# Mutating a minibinder against LptA

The target is lipopolysaccharide export system protein LptA, from Gammaproteobacteria.

Target sequence: MNKINSIAFFVLLTLSASAQALESDYSQKIVVNADQQKVDIKKNTVTFFNHVTVTQGSIKLNADKVTVYGTGEKGSEVMIADGHPAKFQQKMDDGRLMKGHANHLRYELKSRIVTLTGDAQLQQQESLVKGDTIRYNIKSQEMVADGGKQGHVTTIFEPQQLQQNKNKQK

Starting binder: ELDPSDPTVVIDEDGSVTITFSGGQSFEFNSSIFEVLRKLRAAFPDLDKEEIKEVLEQLLKESDDESVKLLLRAILAALQ

Predicted complex (target, then binder):
Amino acid sequence: MNKINSIAFFVLLTLSASAQALESDYSQKIVVNADQQKVDIKKNTVTFFNHVTVTQGSIKLNADKVTVYGTGEKGSEVMIADGHPAKFQQKMDDGRLMKGHANHLRYELKSRIVTLTGDAQLQQQESLVKGDTIRYNIKSQEMVADGGKQGHVTTIFEPQQLQQNKNKQK
Amino acid sequence: ELDPSDPTVVIDEDGSVTITFSGGQSFEFNSSIFEVLRKLRAAFPDLDKEEIKEVLEQLLKESDDESVKLLLRAILAALQ
Repeated sequence: MNKINSIAFFVLLTLSASAQALESDYSQKIVVNADQQKVDIKKNTVTFFNHVTVTQGSIKLNADKVTVYGTGEKGSEVMIADGHPAKFQQKMDDGRLMKGHANHLRYELKSRIVTLTGDAQLQQQESLVKGDTIRYNIKSQEMVADGGKQGHVTTIFEPQQLQQNKNKQK
Repeated sequence: ELDPSDPTVVIDEDGSVTITFSGGQSFEFNSSIFEVLRKLRAAFPDLDKEEIKEVLEQLLKESDDESVKLLLRAILAALQ
């Protein structure tokens, strides 16, 4: 009795410890790769040009240009990425990839919100979202629809059961 | 002065600093860069080249951030 209960308790603790070992992306260092950097002292901005990659943990952003705006408060900077398209991805807690692209990405470091505008697309697991503006929270890993009331957002859902039935009909 | 491992730095008339790398370079971004930029902005309108160099050297001495130190060293090299 006690030995069986101890074995079950140990297995449960092991699973919980493994899940808690993962570090969140938003607390990781931000690393920028680019061909060229421009610092504008008067405007309090840093701009990266050509083949720009921004990484923060599993978050990866690819763009033609990234501008970082200083705000006077540490940690509240705003990162603007421009591309044709600019691309974004994050590894979700379940191990699947969140992927997005748009012509314009706004990453607010304090609120942890990425705003995608201009031919915006975001794929979350089995869902594909298209719209004028898509907002995504890096911490919660959820799409935020509050801006979509004034924009157009189209959700395309492809459930796994539908895909399985399609394969069986073939 | 164009060493493949050293950046090329150009200081424009409008106060912009352009740093060009010989290939992809990595920066660890840190918010402290904007504190340094604010201090430089306060210094640049009224100071001559040697006074700006002294401000940059003091900021370099005070900085703990390697990405900020890299920026300051690049600007100092361009003023030499």

All structures and binding outcomes here are computed, and none is measured experimentally.

## Q25I and D65N

With Q25I and D65N, the binder is predicted to bind better. Gln25, on its third strand, offers only a backbone hydrogen bond to the target's Ala34. Isoleucine keeps that bond and settles against the target's Ala34, Gln36, Gln37 and Phe48, although the binder's Ser16 and Phe21 lose contacts. Position 65 stays off the interface, so the new nonpolar packing is the likelier cause. This becomes the working design, and both mutations carry forward.

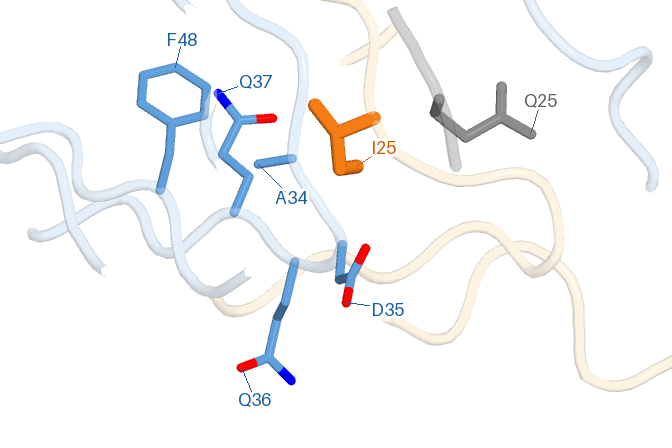
Q25I near the target's Ala34, Gln36, Gln37 and Phe48, with the old side chain gray, the new one orange and target residues blue. Here and below, any dashes link polar atoms that lie close in one sampled model; a bond that most other predictions lack is treated as absent in the text.

## I19V and F21M

Predicted binding is essentially unchanged by I19V and F21M, on the binder's second strand. The backbone hydrogen bond at position 19 moves from the target's Gln37 to Val39. Met21 now pairs with Gln37, where phenylalanine only grazed the target's Asp35. Strand pairing uses main-chain atoms, which may explain why these hydrophobic swaps are tolerated. The working design stays as it is.

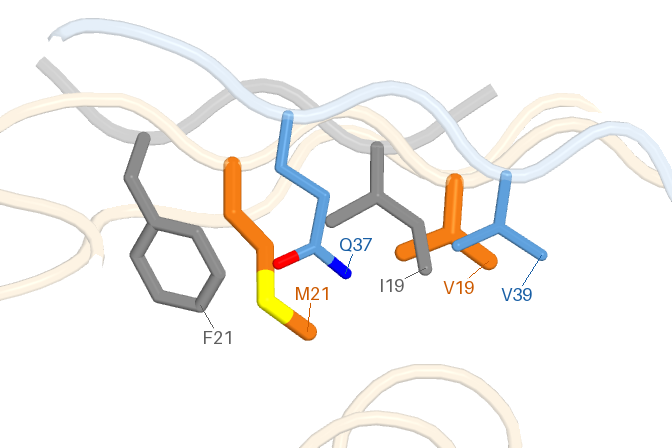
I19V and F21M beside the target's Gln37 and Val39.

## F27I and S31D

The modelled interaction gets weaker with F27I and S31D. On the third strand, Ile27 keeps phenylalanine's backbone bond to the target's Val32 and its contact with Phe48, but no longer reaches Gln37. At the start of the binder's first helix, Ser31 hydrogen-bonds to the target's Glu77. Aspartate loses that bond and puts a negative charge beside another. Either change could be responsible, and neither is kept.

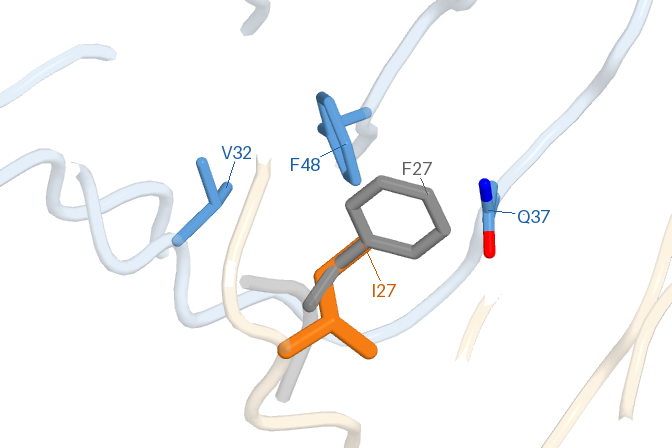
F27I with the target's Val32, Gln37 and Phe48.

## L71P and A74R

L71P with A74R is predicted to be strongly deleterious. Leu71, in the binder's third helix, rests against the target's Val39, and proline gives up that contact. Lacking a backbone NH, proline probably disrupts the helix too. Position 74 makes no lasting target contact as alanine or arginine, though an effect on the fold remains possible. The pair is dropped.

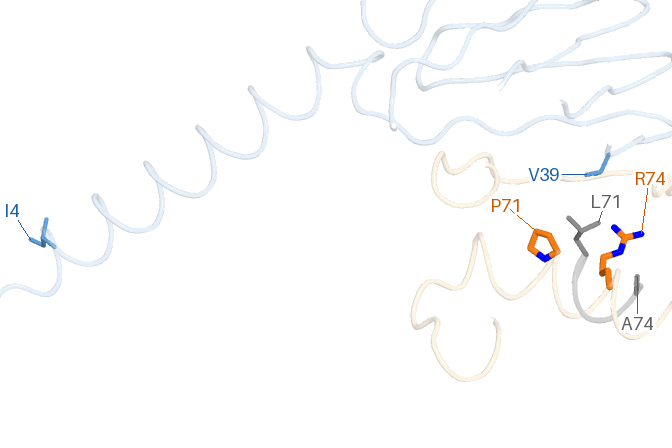
L71P and A74R, shown with the target's Ile4 and Val39.

## F34H and L37P

By the model, F34H and L37P leave the binder far less likely to bind. Both sit in its first helix. Phe34 normally lies against the target's Asn44, Thr45, Val46, Val68, Tyr69, Gly70 and Glu77, while Leu37 meets Val39 and Asn44. The variant cannot be placed reliably, so its contacts are unknown. A smaller, more polar ring and a mid-helix proline are both plausible causes. Neither carries forward.

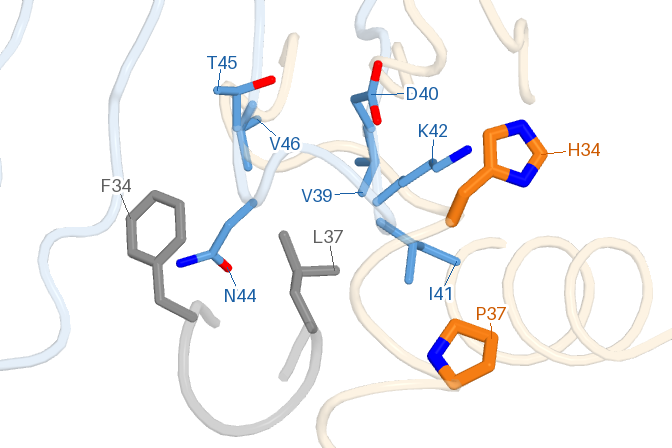
F34H and L37P overlaid on the earlier pose, near the target's Val39, Asn44, Thr45 and Val46.

## E35G and A74F

Predicted binding falls sharply with E35G and A74F. Glycine removes the salt bridge from the binder's Glu35 to the target's Lys74, and may loosen the first helix. The binder's Phe74, like the alanine it replaces, has no persistent target contact, but its bulk could disturb the helical packing. The binder shifts position, and its Ile25 leaves the target's Phe48. The working design is retained.

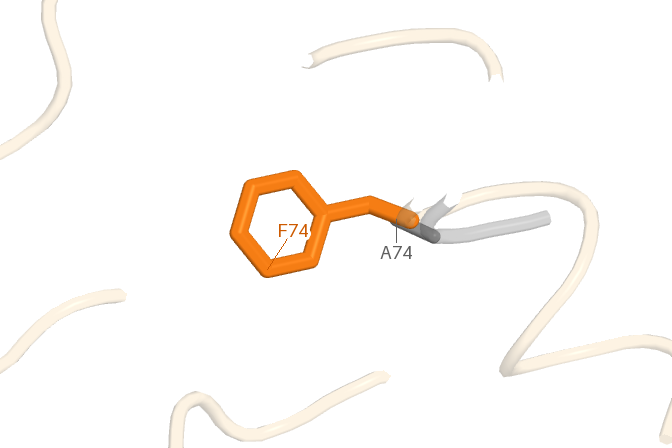
A74F, with no target residue near enough to draw.

## R38Q and L40M

The design carrying R38Q and L40M, both in the first helix, is predicted to bind worse. Arg38 only brushes the target's Asn44, and glutamine makes no consistent contact. Met40 touches the target's Ile41 just as leucine does. These small differences don't really explain the result, and both mutations are discarded.

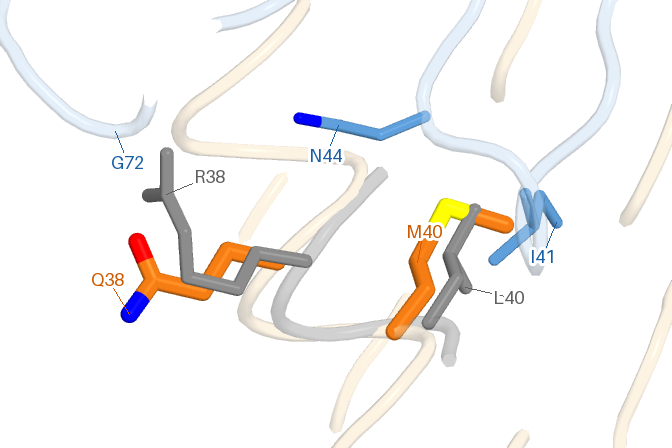
R38Q and L40M near the target's Ile41, Asn44 and Gly72.

## F29L and R41K

F29L with R41K is predicted to be neutral. In the loop before the binder's first helix, Leu29 keeps the backbone bond to the target's Ile30 and the packing against Ile30 and Val68, but loses phenylalanine's reach to Glu77 and Met79. The binder's Lys41 gives up arginine's contact with the target's Ile41, stays against Lys42 and hydrogen-bonds to its backbone. The full ring at 29 looks dispensable, unless lysine compensates. The working design is unchanged.

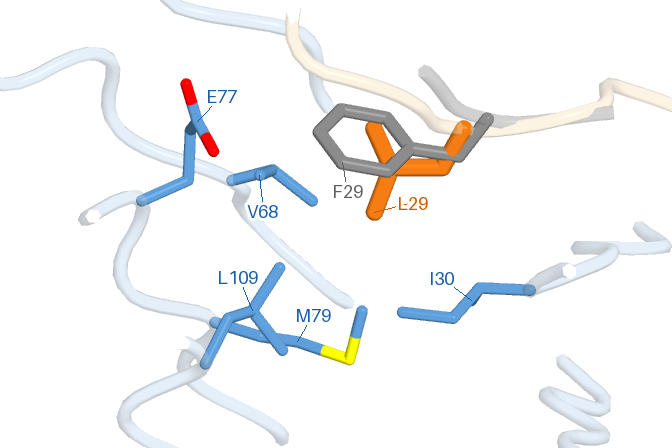
F29L among the target's Ile30, Val68, Glu77 and Met79.

## D14A and L37Y

D14A and L37Y make the modelled interaction much weaker. Alanine removes a faint contact between the binder's loop residue Asp14 and the target's Lys42. Tyr37 keeps leucine's contact with the target's Val39 and trades Asn44 for Ile41 and Val46. However, the binder moves: its Ile25 loses the target's Gln36 and Phe48, and its Ser31 stops resting against Lys74. Tyrosine may be too bulky here, though D14A could contribute. Neither is adopted.

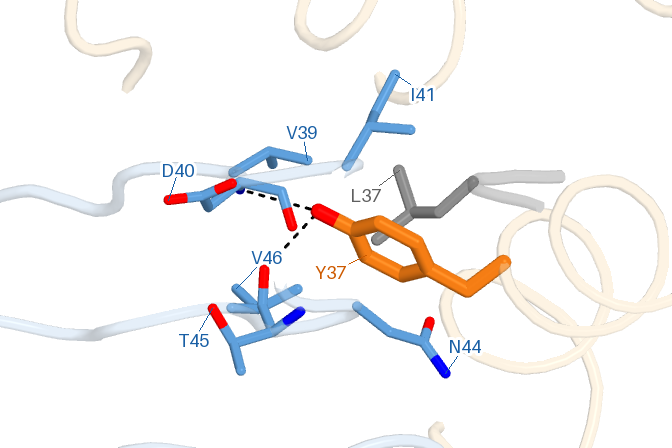
L37Y with the target's Val39, Ile41, Asn44 and Val46.

## D6W and R41N

Predicted binding is reduced by D6W and R41N. The binder's loop position 6 stays off the target with either residue. Arg41 lies along the target's Ile41 and Lys42, whereas the shorter asparagine reaches only Ile41. Since lysine retains the Lys42 contact in a neutral design, length may matter here, though tryptophan's effect is not separated out. The pair is set aside.

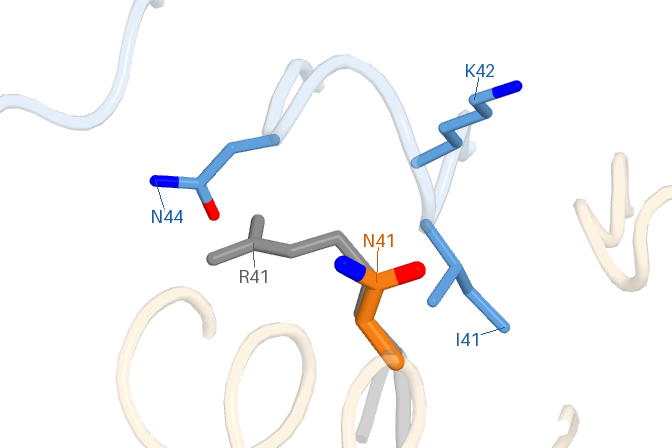
R41N beside the target's Ile41, Lys42 and Asn44.

## E28A and F29S

With E28A and F29S, the binder is predicted to bind far worse. Glu28, on its third strand, normally lies against the target's Lys29, and Phe29 covers the patch around Ile30 and Val68. No trustworthy arrangement emerges for the variant. Given that leucine is tolerated at 29, serine may be too small and polar, but losing the acidic neighbor of Lys29 could also matter. Both are rejected.

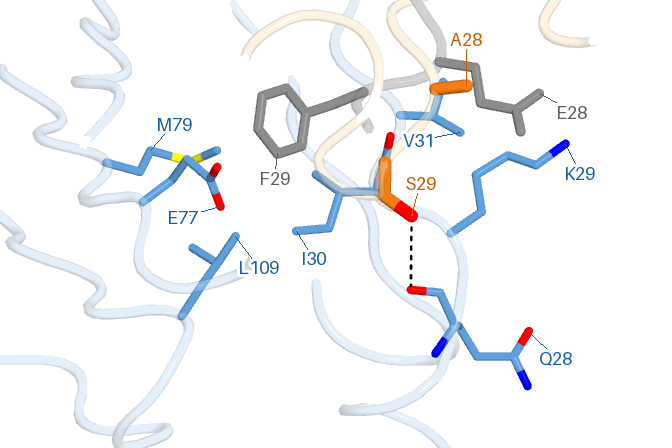
E28A and F29S near the target's Lys29, Ile30, Glu77 and Met79.

## S16Y and F27Y

S16Y and F27Y are together predicted to be highly deleterious. The binder's Ser16 only skims the target's Lys38, Val39 and Asp40, while Phe27 sits against Gln37 and Phe48. The model finds no dependable placement for the variant. Tyrosine might crowd the second strand at 16, or bury a hydroxyl without a partner at 27. The working design keeps both original residues.

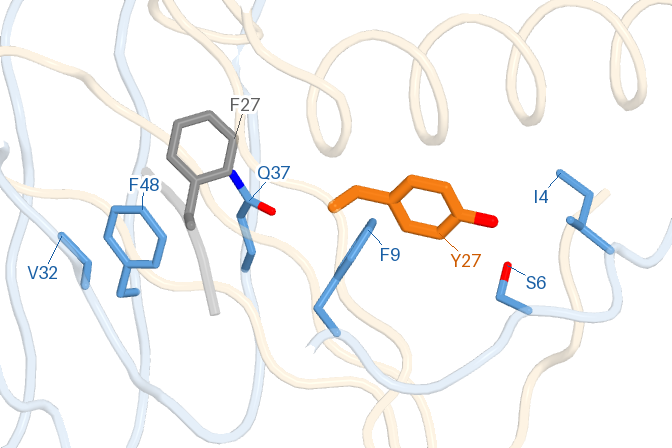
F27Y overlaid on the earlier pose, with the target's Val32, Gln37 and Phe48.

## S31N and R38P

The model rates the binder with S31N and R38P much less likely to bind. Asn31 still touches the target's Lys74 but loses serine's hydrogen bonds to Glu77 and the Gly75 backbone. Pro38 grazes the target's Asn44 as arginine does, yet probably distorts the binder's first helix. Lost bonds and helix strain could both contribute, and neither mutation is kept.

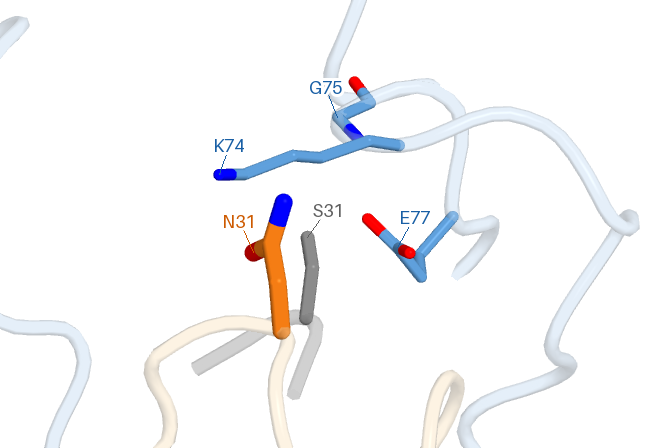
S31N by the target's Lys74, Gly75 and Glu77.

## F27L and F34A

Predicted binding is greatly reduced with F27L and F34A. The binder loses one ring against the target's Phe48 and another across Val46, Val68 and Tyr69, and its position becomes too uncertain to read contacts from. Alanine's methyl group could cover little of the broad surface under Phe34, a likely cost, although the mutations are not tested apart. Both are dropped.

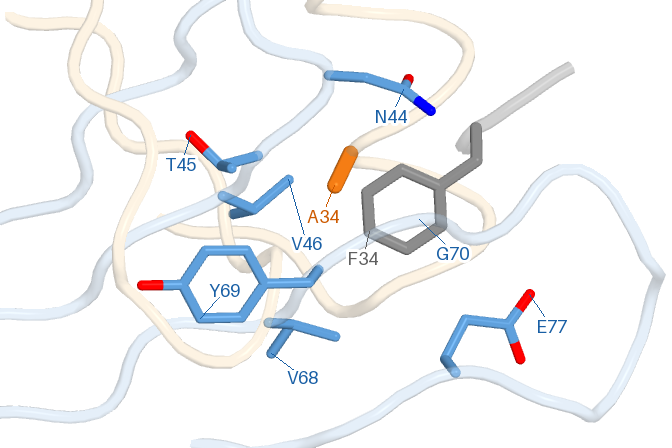
F34A overlaid on the earlier pose, facing the target's Val46, Val68, Tyr69, Gly70 and Glu77.

## D6E and S31Y

The modelled interaction weakens with D6E and S31Y. The binder's position 6 again stays clear of the target. Tyr31 lies against the target's Glu73, Lys74 and Glu77 and bonds to the Lys74 backbone, but serine's hydrogen bonds to Gly75 and Glu77 disappear. Every replacement so far at 31 loses the Glu77 bond, suggesting that a small hydroxyl fits best. The working design stands.

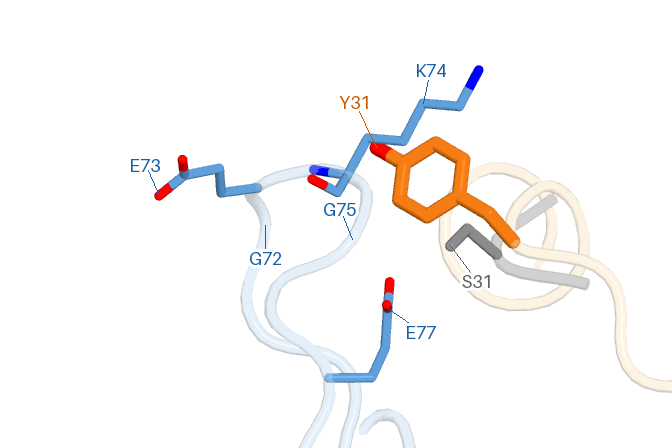
S31Y alongside the target's Glu73, Lys74, Gly75 and Glu77.

## G15N and F27L

The binder with G15N and F27L is predicted to bind worse. Asn15, on its second strand, remains marginal to the interface, brushing the target's Lys42 as well as Val39 and Ile41. Like isoleucine, Leu27 holds the target's Val32 and Phe48 but loses Gln37. Phenylalanine may fill this space better, though replacing glycine could also strain the backbone. Neither is retained. This milder loss hints that F34A drives much of the drop seen when it accompanies F27L.

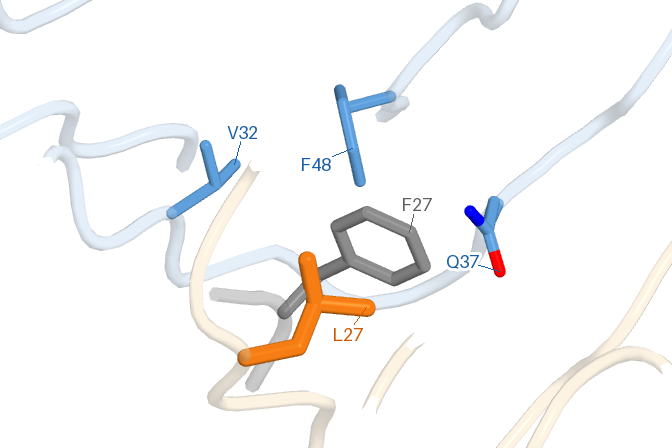
F27L against the target's Val32, Gln37 and Phe48.

## F27S and A78L

F27S with A78L is predicted to be severely deleterious. Ser27 preserves the backbone bond to the target's Val32 but loses the packing against Gln37 and Phe48, and the binder's Ile25 also leaves Phe48. Position 78, in the third helix, has no stable target contact before or after. Uncovering Phe48 is the likelier cause, suggesting that strand pairing needs side-chain support. The pair is not carried forward.

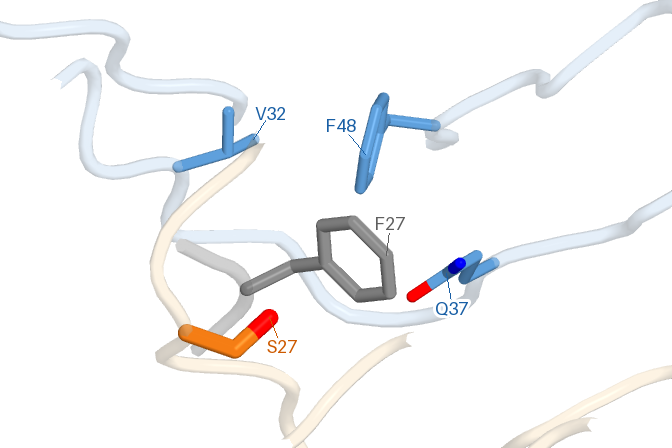
F27S with the target's Val32, Gln37 and Phe48.

## F29V and I33Y

F29V and I33Y are predicted to improve binding. Val29 keeps the backbone bond to the target's Ile30 and the packing against Ile30 and Val68, while giving up Glu77 and Met79. In the first helix, Tyr33 rests against the target's Val46, which isoleucine hardly reaches. The binder's Arg38 gains contact with the target's Gly72, and Arg41 bonds to the Lys42 backbone, while Phe27 loses Gln37 and Phe34 loses Thr45. A smaller residue at 29 may leave room for the new ring, but neither mutation can be credited alone. This becomes the working design.

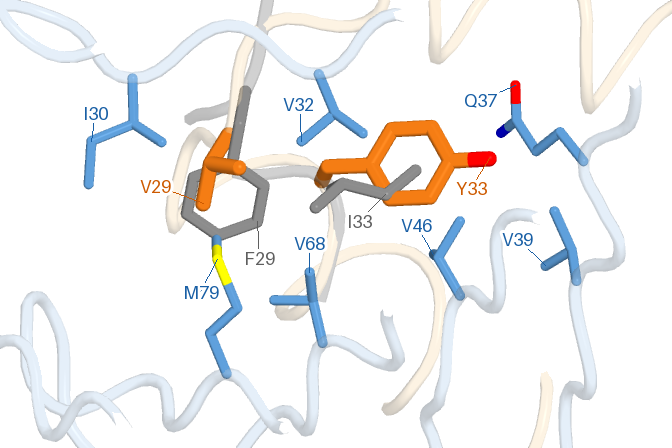
F29V and I33Y near the target's Ile30, Val46, Val68 and Met79.

## The final design

The best design carries Q25I, F29V, I33Y and D65N. It is predicted to bind far better than the starting binder, with a confidently modelled interface.

Final sequence: ELDPSDPTVVIDEDGSVTITFSGGISFEVNSSYFEVLRKLRAAFPDLDKEEIKEVLEQLLKESDNESVKLLLRAILAALQ

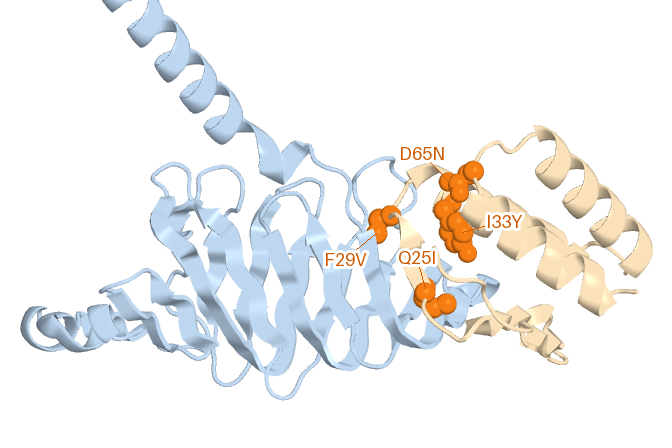
The final complex, with the target pale blue, the binder pale orange and side chains that differ from the start as orange spheres.

## What the predictions favor against LptA

The predictions favor backbone pairing along the target's stretch from Ile30 to Ile41, through binder positions 17, 19, 21, 23, 25, 27 and 29, supported by hydrophobic side chains. Isoleucine at 25 and phenylalanine at 27 cover the target's Phe48. Position 29 appears to need a nonpolar residue against the target's Ile30 and Val68, with valine sufficient alongside Tyr33.

In the binder's helices, the favored set is Tyr33 against the target's Val46, Phe34 across Val46 and Val68 to Gly70, and Leu37 and Leu71 against Val39. Among polar residues, the model prefers the binder's Ser31 bonded to the target's Gly75 and Glu77, and a long arginine or lysine at 41 reaching the target's Lys42. Acidic binder residues at 14, 28 and 35 suit nearby target lysines.

Since the mutations come in pairs, the cautions are inferences. The predictions argue against helix prolines, replacing Phe27 or Phe34, serine at 29, an acidic or larger residue at 31, and tyrosine at 37.